# Reading a nanobody interface on an ArpU family regulator

The surface this nanobody covers is a helical stretch and its neighbouring loops, with a mix of charged, polar and aromatic side chains. It belongs to an ArpU family phage transcriptional regulator from Lactobacillus, possibly one domain of that protein.

Target sequence: MTDRMEQLLLDDSLDIDQKATANRVRNFLAYDFDHLLNIAGLAPNDLSVVDDSHISSPRMDISGVSAHGGVNHTEQSFNRIIEAEKACHAIYKTIMNCRNGNKQPYQTILAQAYLHNIEDFKIQSMLCYSSSQYDILKRRALCEFADRWDKWKEVYGVEYMSDLHIHKKNKIGSE

Starting nanobody: DVQLQASGGGSVQAGGSLRLSCVASQNIDDFRAMGWYRQVPGSQRERVALIGIVFTDYAGSVEGRFTISRDNAKNSIYLQMNNLKPEDSAVYYCRAELNRDYWGQGTQVTVSS

This is the structural model for those sequences.
């Protein structure tokens, strides 16, 4: 397989608007994730403690309801918290399973930005990248997140949550 | 300058359904969140539902009966309101949060017993 064919196979997202996708993922990680953490009563560090693929069920056990302030809420309150927690784990696993090579430090960029809440200019400085290099790499990291999101949605049972890819317009229908 | 156009209100009998629509003048992925609020004359606006890119959150009084959703291709959010009750009667407003809050003009929902 030639390098050109390998690049085309690796870029299965030829129909993907990478800039728009990266923008969607950025807002998802900056805003949705924070809302979900708050609903679930979690900090990002709580997500790193457990192997989520086969242990998350005990943390979804409703018997622990009283641990969150002693308010007797309806079944809908339990479901809301459970769904938020599952989503948080899916997000964490997606970040931690992005590539992290010398030329592709995607996991490091995303974890620093969205798990540790480190400002972009500090991450850029820490990784010794120019501003333009960092912007390119972060865009690619955000797109990598979108590429891997479907797997972790399935693992944590949140498949109903939106796909994060944005497709290029006007292949059909504008005629 | 964000514009929001709400529609879909009307009159229904208790137990009925309505679907509200809100069309934004720009890509809704740009917003920190969008949502629906409602107001009865003489009262403050109350949050009914909030939606991000994937997360949703509901007021307790409507959870299980109302569903918020989004359609990025149409720059729109929707509120499906099922099993409507007279206390759901209000003017419903669409909100989008960006650098500040932007509001639609509202659409009247009237539920008769």
């Amino acid at each position: 397989m030639t390098d050109r064919m390998e690049q085309l196979l690796l870029d299965d997202s030829l129909d993907i608007d990478q800039k728009a996708t990266a923008n969607r993922v950025r807002n998802f990680l900056a805003y949705d994730f924070d809302h979900l953490l708050n609903i679930a009563g979690l900090a990002p560090n709580d997500l790193s403690v457990v192997d989520d693929s086969h242990i998350s069920s005990p943390r979804m056990d409703i018997s622990g309801v009283s641990a969150h302030g002693g308010v007797n809420h309806t079944e809908q309150s339990f479901n809301r918290i459970i769904e938020a927690e599952k989503a948080c784990h899916a997000i964490y696993k997606t970040i931690m399973n992005c590539r992290n090579g010398n030329k592709q430090p995607y996991q490091t960029i995303l974890a620093q930005a969205y798990l540790h809440n480190i400002e972009d200019f500090k991450i850029q400085s820490m990784l010794c990248y120019s501003s333009s290099q960092y912007d390119i790499l972060k865009r690619r990291a955000l797109c990598e997140f979108a590429d891997r999101w479907d797997k972790w949605k399935e693992v944590y049972g949140v498949e109903y949550m939106s796909d994060l890819h944005i497709h290029k317009k006007n292949k059909i229908g504008s005629e | 300058d964000v514009q929001l156009q709400a529609s879909g209100g009307g009159s229904v009998q208790a137990g009925g359904s309505l679907r509200l629509s809100c069309v934004a003048s720009q890509n809704i992925d740009d917003f920190r969140a969008m949502g629906w609020y409602r107001q009865v004359p003489g009262s403050q606006r109350e949050r009914v539902a909030l939606i991000g890119i994937v997360f949703t959150d509901y007021a307790g009084s409507v959870e299980g009966r109302f569903t918020i959703s989004r359609d990025n291709a149409k720059n729109s959010i929707y509120l499906q309101m099922n099993n409507l009750k007279p206390e759901d009667s209000a003017v419903y407003y669409c909100r989008a949060e960006l650098n500040r809050d932007y509001w639609g003009q509202g659409t009247q929902v009237t539920v008769s017993s």

Residues are numbered sequentially along each chain, not by an antibody scheme. All structures and outcomes here are computed, and none has been checked by experiment. Each variant is built on the best design so far, called the working design.

## 1. Binder position 32

What does isoleucine do in place of Arg32, in the binder's CDR1 loop?

Prediction: The variant binds much more weakly. Arg32 lies against target Tyr31, and without it the model finds no reliable pose. A short, branched side chain may cover that ring poorly.

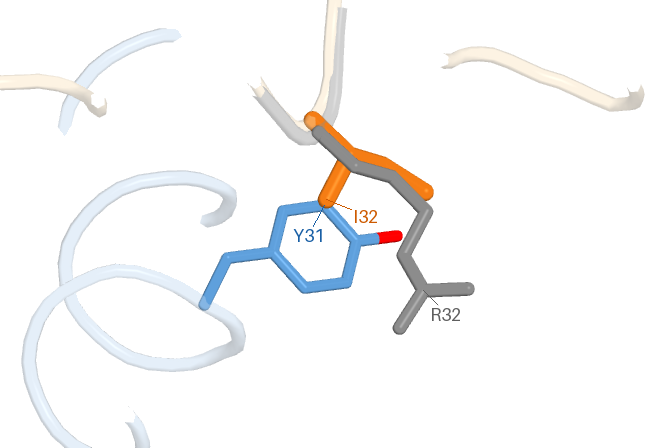
Isoleucine in place of Arg32 near target Tyr31, overlaid on the earlier pose, with the old side chain gray, the new one orange and target residues blue. Throughout, dashed lines are the polar contacts of just the one model drawn; the text counts only contacts that most of the models share.

## 2. Binder position 53

How does asparagine fare in place of Ile53, in CDR2?

Prediction: Binding is far less likely. Ile53 nestles against target Arg24, Asn27 and Phe28 while its backbone hydrogen-bonds to target Asp32. The variant has no dependable placement, perhaps because a polar amide cannot supply that nonpolar packing.

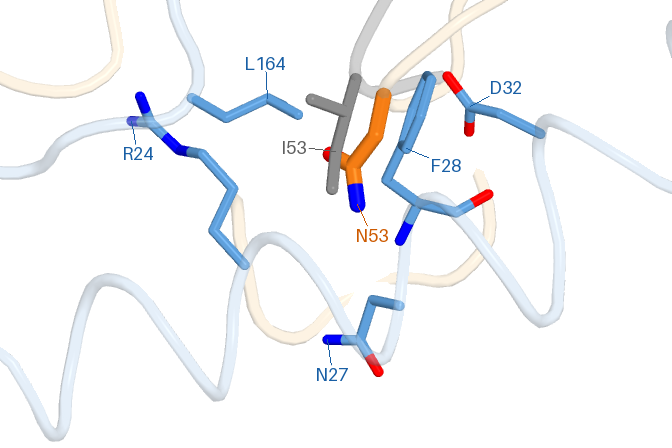
Asparagine in place of Ile53, overlaid on the earlier pose near target Arg24, Asn27 and Phe28.

## 3. Binder positions 29, 53 and 55

What follows from glutamate in place of Asp29, arginine in place of Ile53 and isoleucine in place of Phe55?

Prediction: Expect a much weaker binder. In the working design, CDR1's Asp29 forms a salt bridge with target Arg24, and CDR2's Phe55 rests on target Asp32, His35 and Leu36. The variant's pose is uncertain, and no single replacement can be blamed.

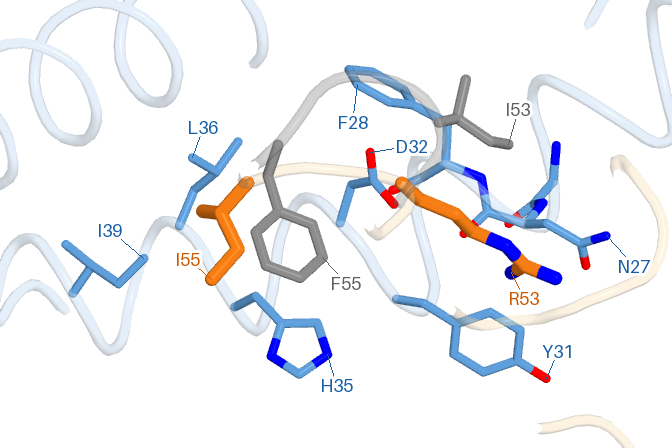
Arginine in place of Ile53 and isoleucine in place of Phe55, overlaid on the earlier pose near target Phe28, Asp32 and His35.

## 4. Binder positions 29, 53 and 57

What about glutamate in place of Asp29, threonine in place of Ile53 and serine in place of Asp57?

Prediction: Binding is greatly diminished, and no convincing complex emerges. Serine cannot keep the salt bridge from CDR2's Asp57 to target Arg80, glutamate lengthens the acid facing target Arg24, and threonine offers less nonpolar surface. Any of these could matter.

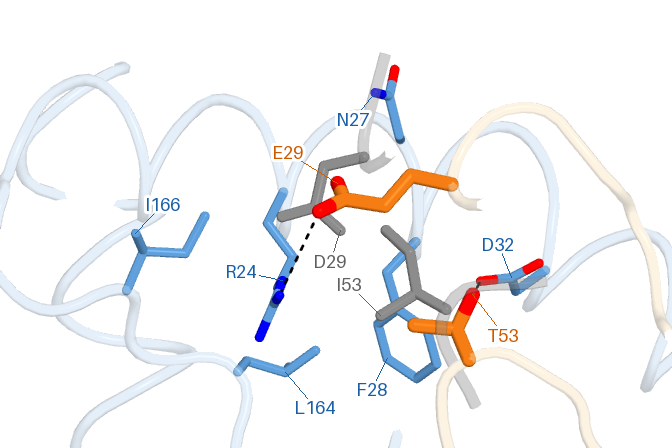
Threonine in place of Ile53 and glutamate in place of Asp29, with target Arg24, Asn27 and Phe28.

## 5. Binder position 55

What happens with threonine in place of Phe55?

Prediction: The variant binds more tightly. Threonine keeps the backbone hydrogen bond to target Asp32 and the packing on target Asp32, His35 and Leu36. It adds hydrogen bonds to Asp32 and His35, which suggests that a hydroxyl suits these polar neighbours.

The pose also shifts: binder Asp30 and Phe31 gain backbone hydrogen bonds to target Asn27, and binder Arg32 meets target Ala30. This variant becomes the working design.

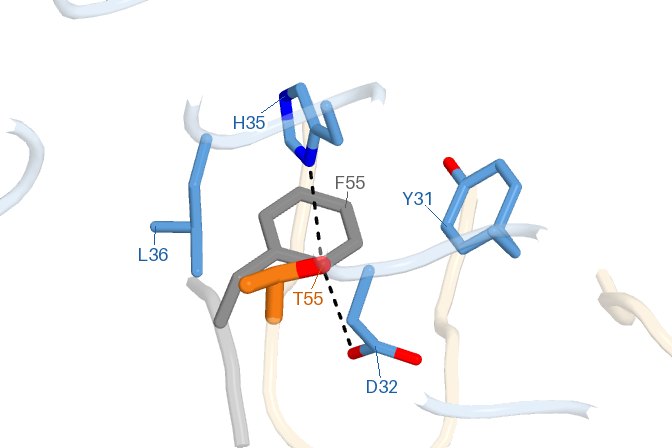
Threonine in place of Phe55, with target Asp32, His35 and Leu36.

## 6. Binder position 52

How does arginine fare in place of Gly52, in CDR2?

Prediction: The variant binds more weakly. Glycine only grazes target Tyr31 and Asp32, whereas arginine packs against both and against target His35. It also hydrogen-bonds to His35, as does binder Asp57.

However, binder Phe31, Arg32 and Ala33 lose contacts with target Asn27, Ala30 and Tyr31, respectively. The added bulk seems to unseat CDR1.

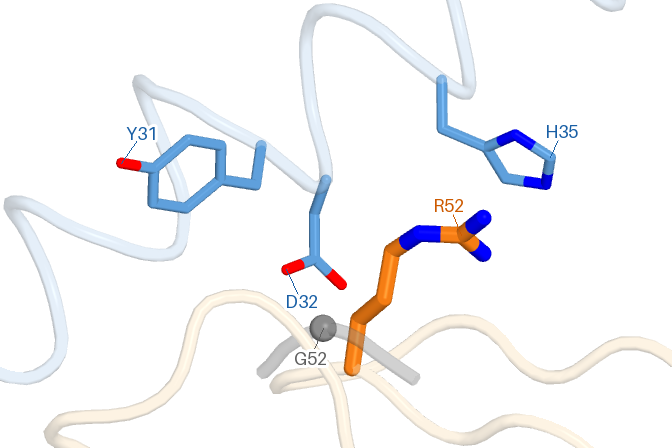
Arginine in place of Gly52, with target Tyr31, Asp32 and His35.

## 7. Binder position 55

What does arginine do in place of Thr55?

Prediction: Binding becomes far less likely. Threonine's hydrogen bonds to target Asp32 and His35 give way to an unresolved pose. Since phenylalanine fits here, size alone is an unlikely cause, and the long, charged side chain may be the problem.

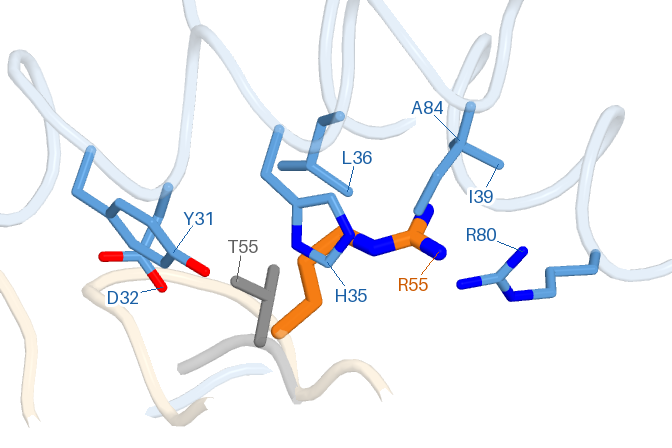
Arginine in place of Thr55, overlaid on the earlier pose near target Asp32, His35 and Leu36.

## 8. Binder positions 27, 54 and 56

What comes of arginine in place of Asn27, alanine in place of Val54 and serine in place of Thr56?

Prediction: Together they boost binding. In CDR1, binder Asn27 has no lasting contact, while arginine reaches target Ala20 and Ile166, despite the like charge of target Lys169 nearby. In CDR2, alanine keeps valine's contact with target Phe28 and backbone bond to target Asp32, but gives up target Met161. Serine, like threonine, only brushes target His35.

The new packing may help, but no variant isolates it. All three replacements enter the working design.

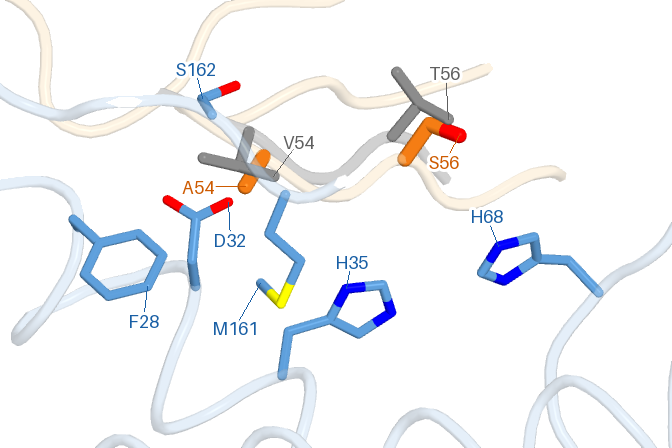
Alanine in place of Val54 and serine in place of Thr56, with target Phe28, Asp32 and His35.

## 9. Binder position 57

How does leucine fare in place of Asp57?

Prediction: This is a much weaker binder. Asp57 now packs on target His35, which leucine scarcely reaches. Binder Asp30 and Arg32 also lose hydrogen bonds to target Asn23 and the Ala30 backbone, respectively, so the replacement may disturb how the whole nanobody sits.

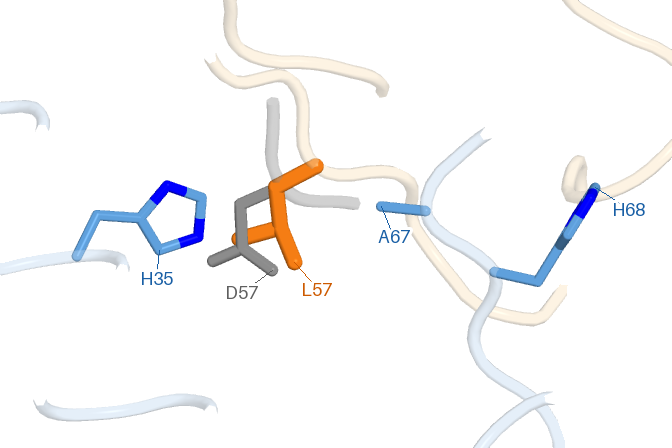
Leucine in place of Asp57, with target His35, Ala67 and His68.

## 10. Binder position 29

What happens with leucine in place of Asp29?

Prediction: Binding falls sharply, leaving no trustworthy pose. Asp29 packs on target Arg24 and Ile166 and makes a backbone hydrogen bond to target Asn27. Leucine is similar in shape but uncharged, so losing the salt bridge to Arg24 is a plausible cause.

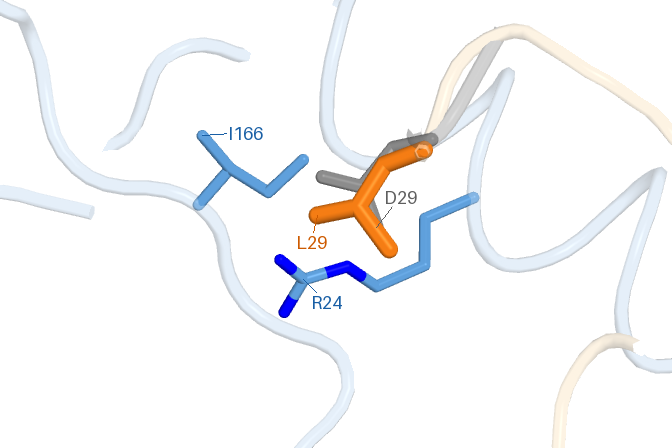
Leucine in place of Asp29, overlaid on the earlier pose near target Arg24 and Ile166.

## 11. Binder positions 31, 54 and 58

What about serine in place of Phe31, valine in place of Ala54 and asparagine in place of Tyr58?

Prediction: The variant is much less likely to bind, and its placement is unclear. Valine works at position 54 in earlier designs, Phe31 bonds to target Asn27 through its backbone, and CDR2's Tyr58 has no stable contact. These contacts do not explain the result, though the two rings might support the loops.

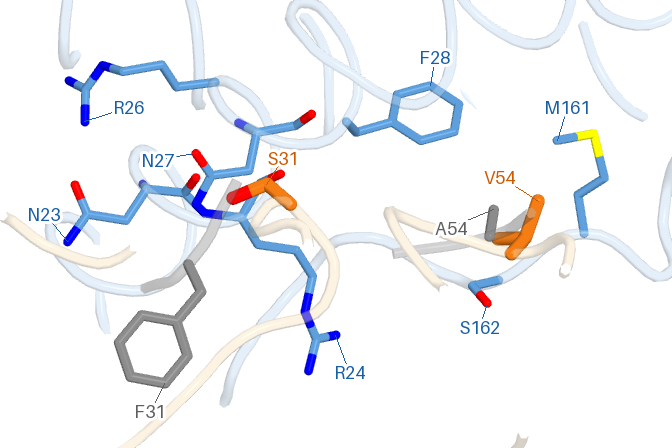
Valine in place of Ala54 and serine in place of Phe31, overlaid on the earlier pose near target Asn27 and Phe28.

## 12. Binder positions 29, 32 and 56

What follows from tryptophan in place of Asp29, threonine in place of Arg32 and asparagine in place of Ser56?

Prediction: Binding is far weaker, with no settled pose. The acid paired with target Arg24 is gone, as is the arginine that hydrogen-bonds to the target's Ala30 backbone. Earlier single replacements make both losses suspects, while the effect at position 56 is unknown.

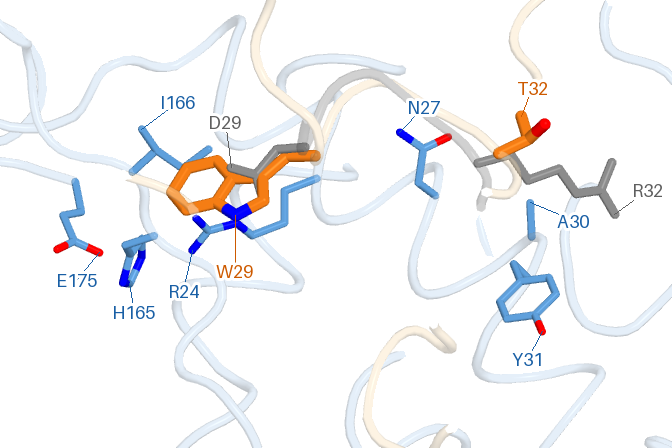
Tryptophan in place of Asp29 and threonine in place of Arg32, overlaid on the earlier pose near target Arg24, Ala30 and Tyr31.

## 13. Binder positions 27, 53 and 54

What comes of glutamate in place of Arg27, leucine in place of Ile53 and asparagine in place of Ala54?

Prediction: The combination greatly diminishes binding and yields no credible pose. Glutamate might complement target Lys169, but could forfeit packing on target Ala20 and Ile166. The other two replacements reshape the binder's contact with target Phe28, and the three effects cannot be separated.

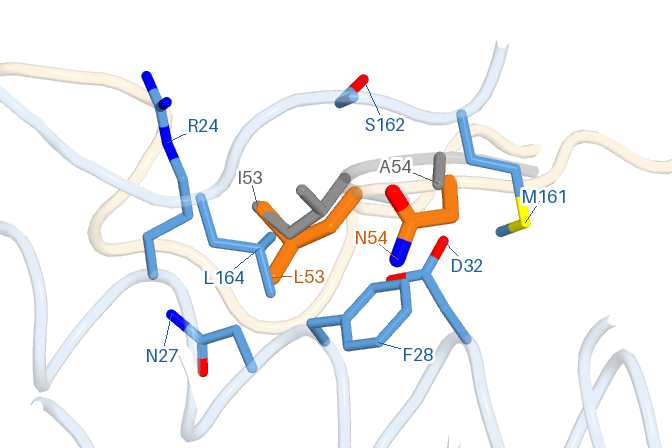
Leucine in place of Ile53 and asparagine in place of Ala54, overlaid on the earlier pose near target Arg24, Phe28 and Asp32.

## 14. Binder position 30

What does leucine do in place of Asp30?

Prediction: The variant binds much more weakly. Aspartate's hydrogen bond to target Asn23 gives way to a backbone one, and the backbone bond to target Asn27 remains. Binder Arg32 gains packing on that same Asn27, but binder Asp29 loses its bond to it, and binder Arg27 leaves target Ala20 and Ile166. Aspartate may help hold CDR1 in position.

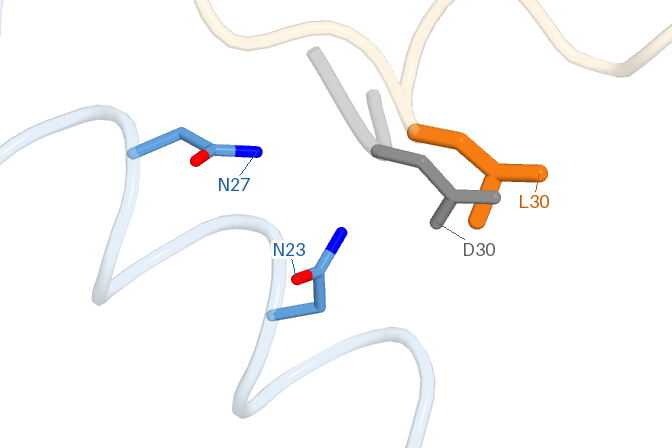
Leucine in place of Asp30, with target Asn23 and Asn27.

## 15. Binder positions 32, 33 and 56

How about tyrosine in place of Arg32, asparagine in place of Ala33 and threonine in place of Ser56?

Prediction: Expect a far weaker binder, without a reliable pose. Arg32 and Ala33 both lie against target Tyr31. Earlier designs tolerate Thr56, so suspicion falls on those two CDR1 replacements, without singling out either.

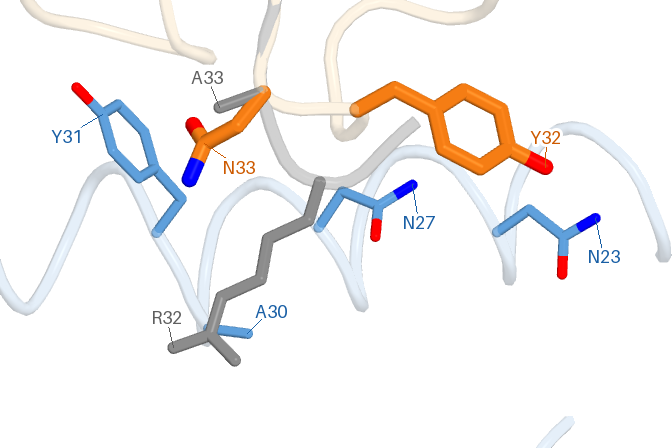
Tyrosine in place of Arg32 and asparagine in place of Ala33, overlaid on the earlier pose near target Ala30 and Tyr31.

## What this target asks of a binder

The best design is variant 8, carrying Arg27, Ala54, Thr55 and Ser56. It is predicted to bind much more tightly than the starting nanobody, and its interface is modelled with confidence.

Final nanobody: DVQLQASGGGSVQAGGSLRLSCVASQRIDDFRAMGWYRQVPGSQRERVALIGIATSDYAGSVEGRFTISRDNAKNSIYLQMNNLKPEDSAVYYCRAELNRDYWGQGTQVTVSS

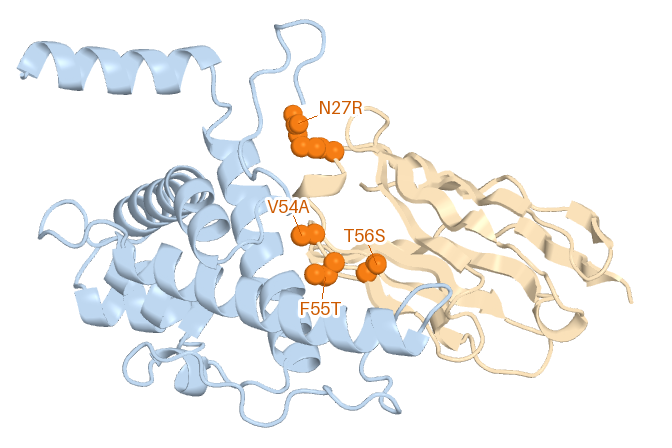
The whole final complex, with the target pale blue, the binder pale orange and side chains that differ from the start as orange spheres.

In CDR1, the predictions favor aspartate at 29 to pair with target Arg24, aspartate at 30 to bond with target Asn23, and arginine at 32 against target Ala30 and Tyr31. Backbone hydrogen bonds from binder residues 29 to 31 hold target Asn27.

In CDR2, they favor glycine at 52, nonpolar isoleucine at 53 against target Phe28, threonine's hydroxyl at 55 between target Asp32 and His35, and aspartate at 57 beside His35. Binder Arg27, Ala54 and Ser56 are supported only as a group.

The predictions argue against leucine at binder positions 29, 30 or 57, isoleucine at 32, asparagine at 53, and arginine at 52 or 55. They also caution against gaining contacts in one loop at the cost of the other.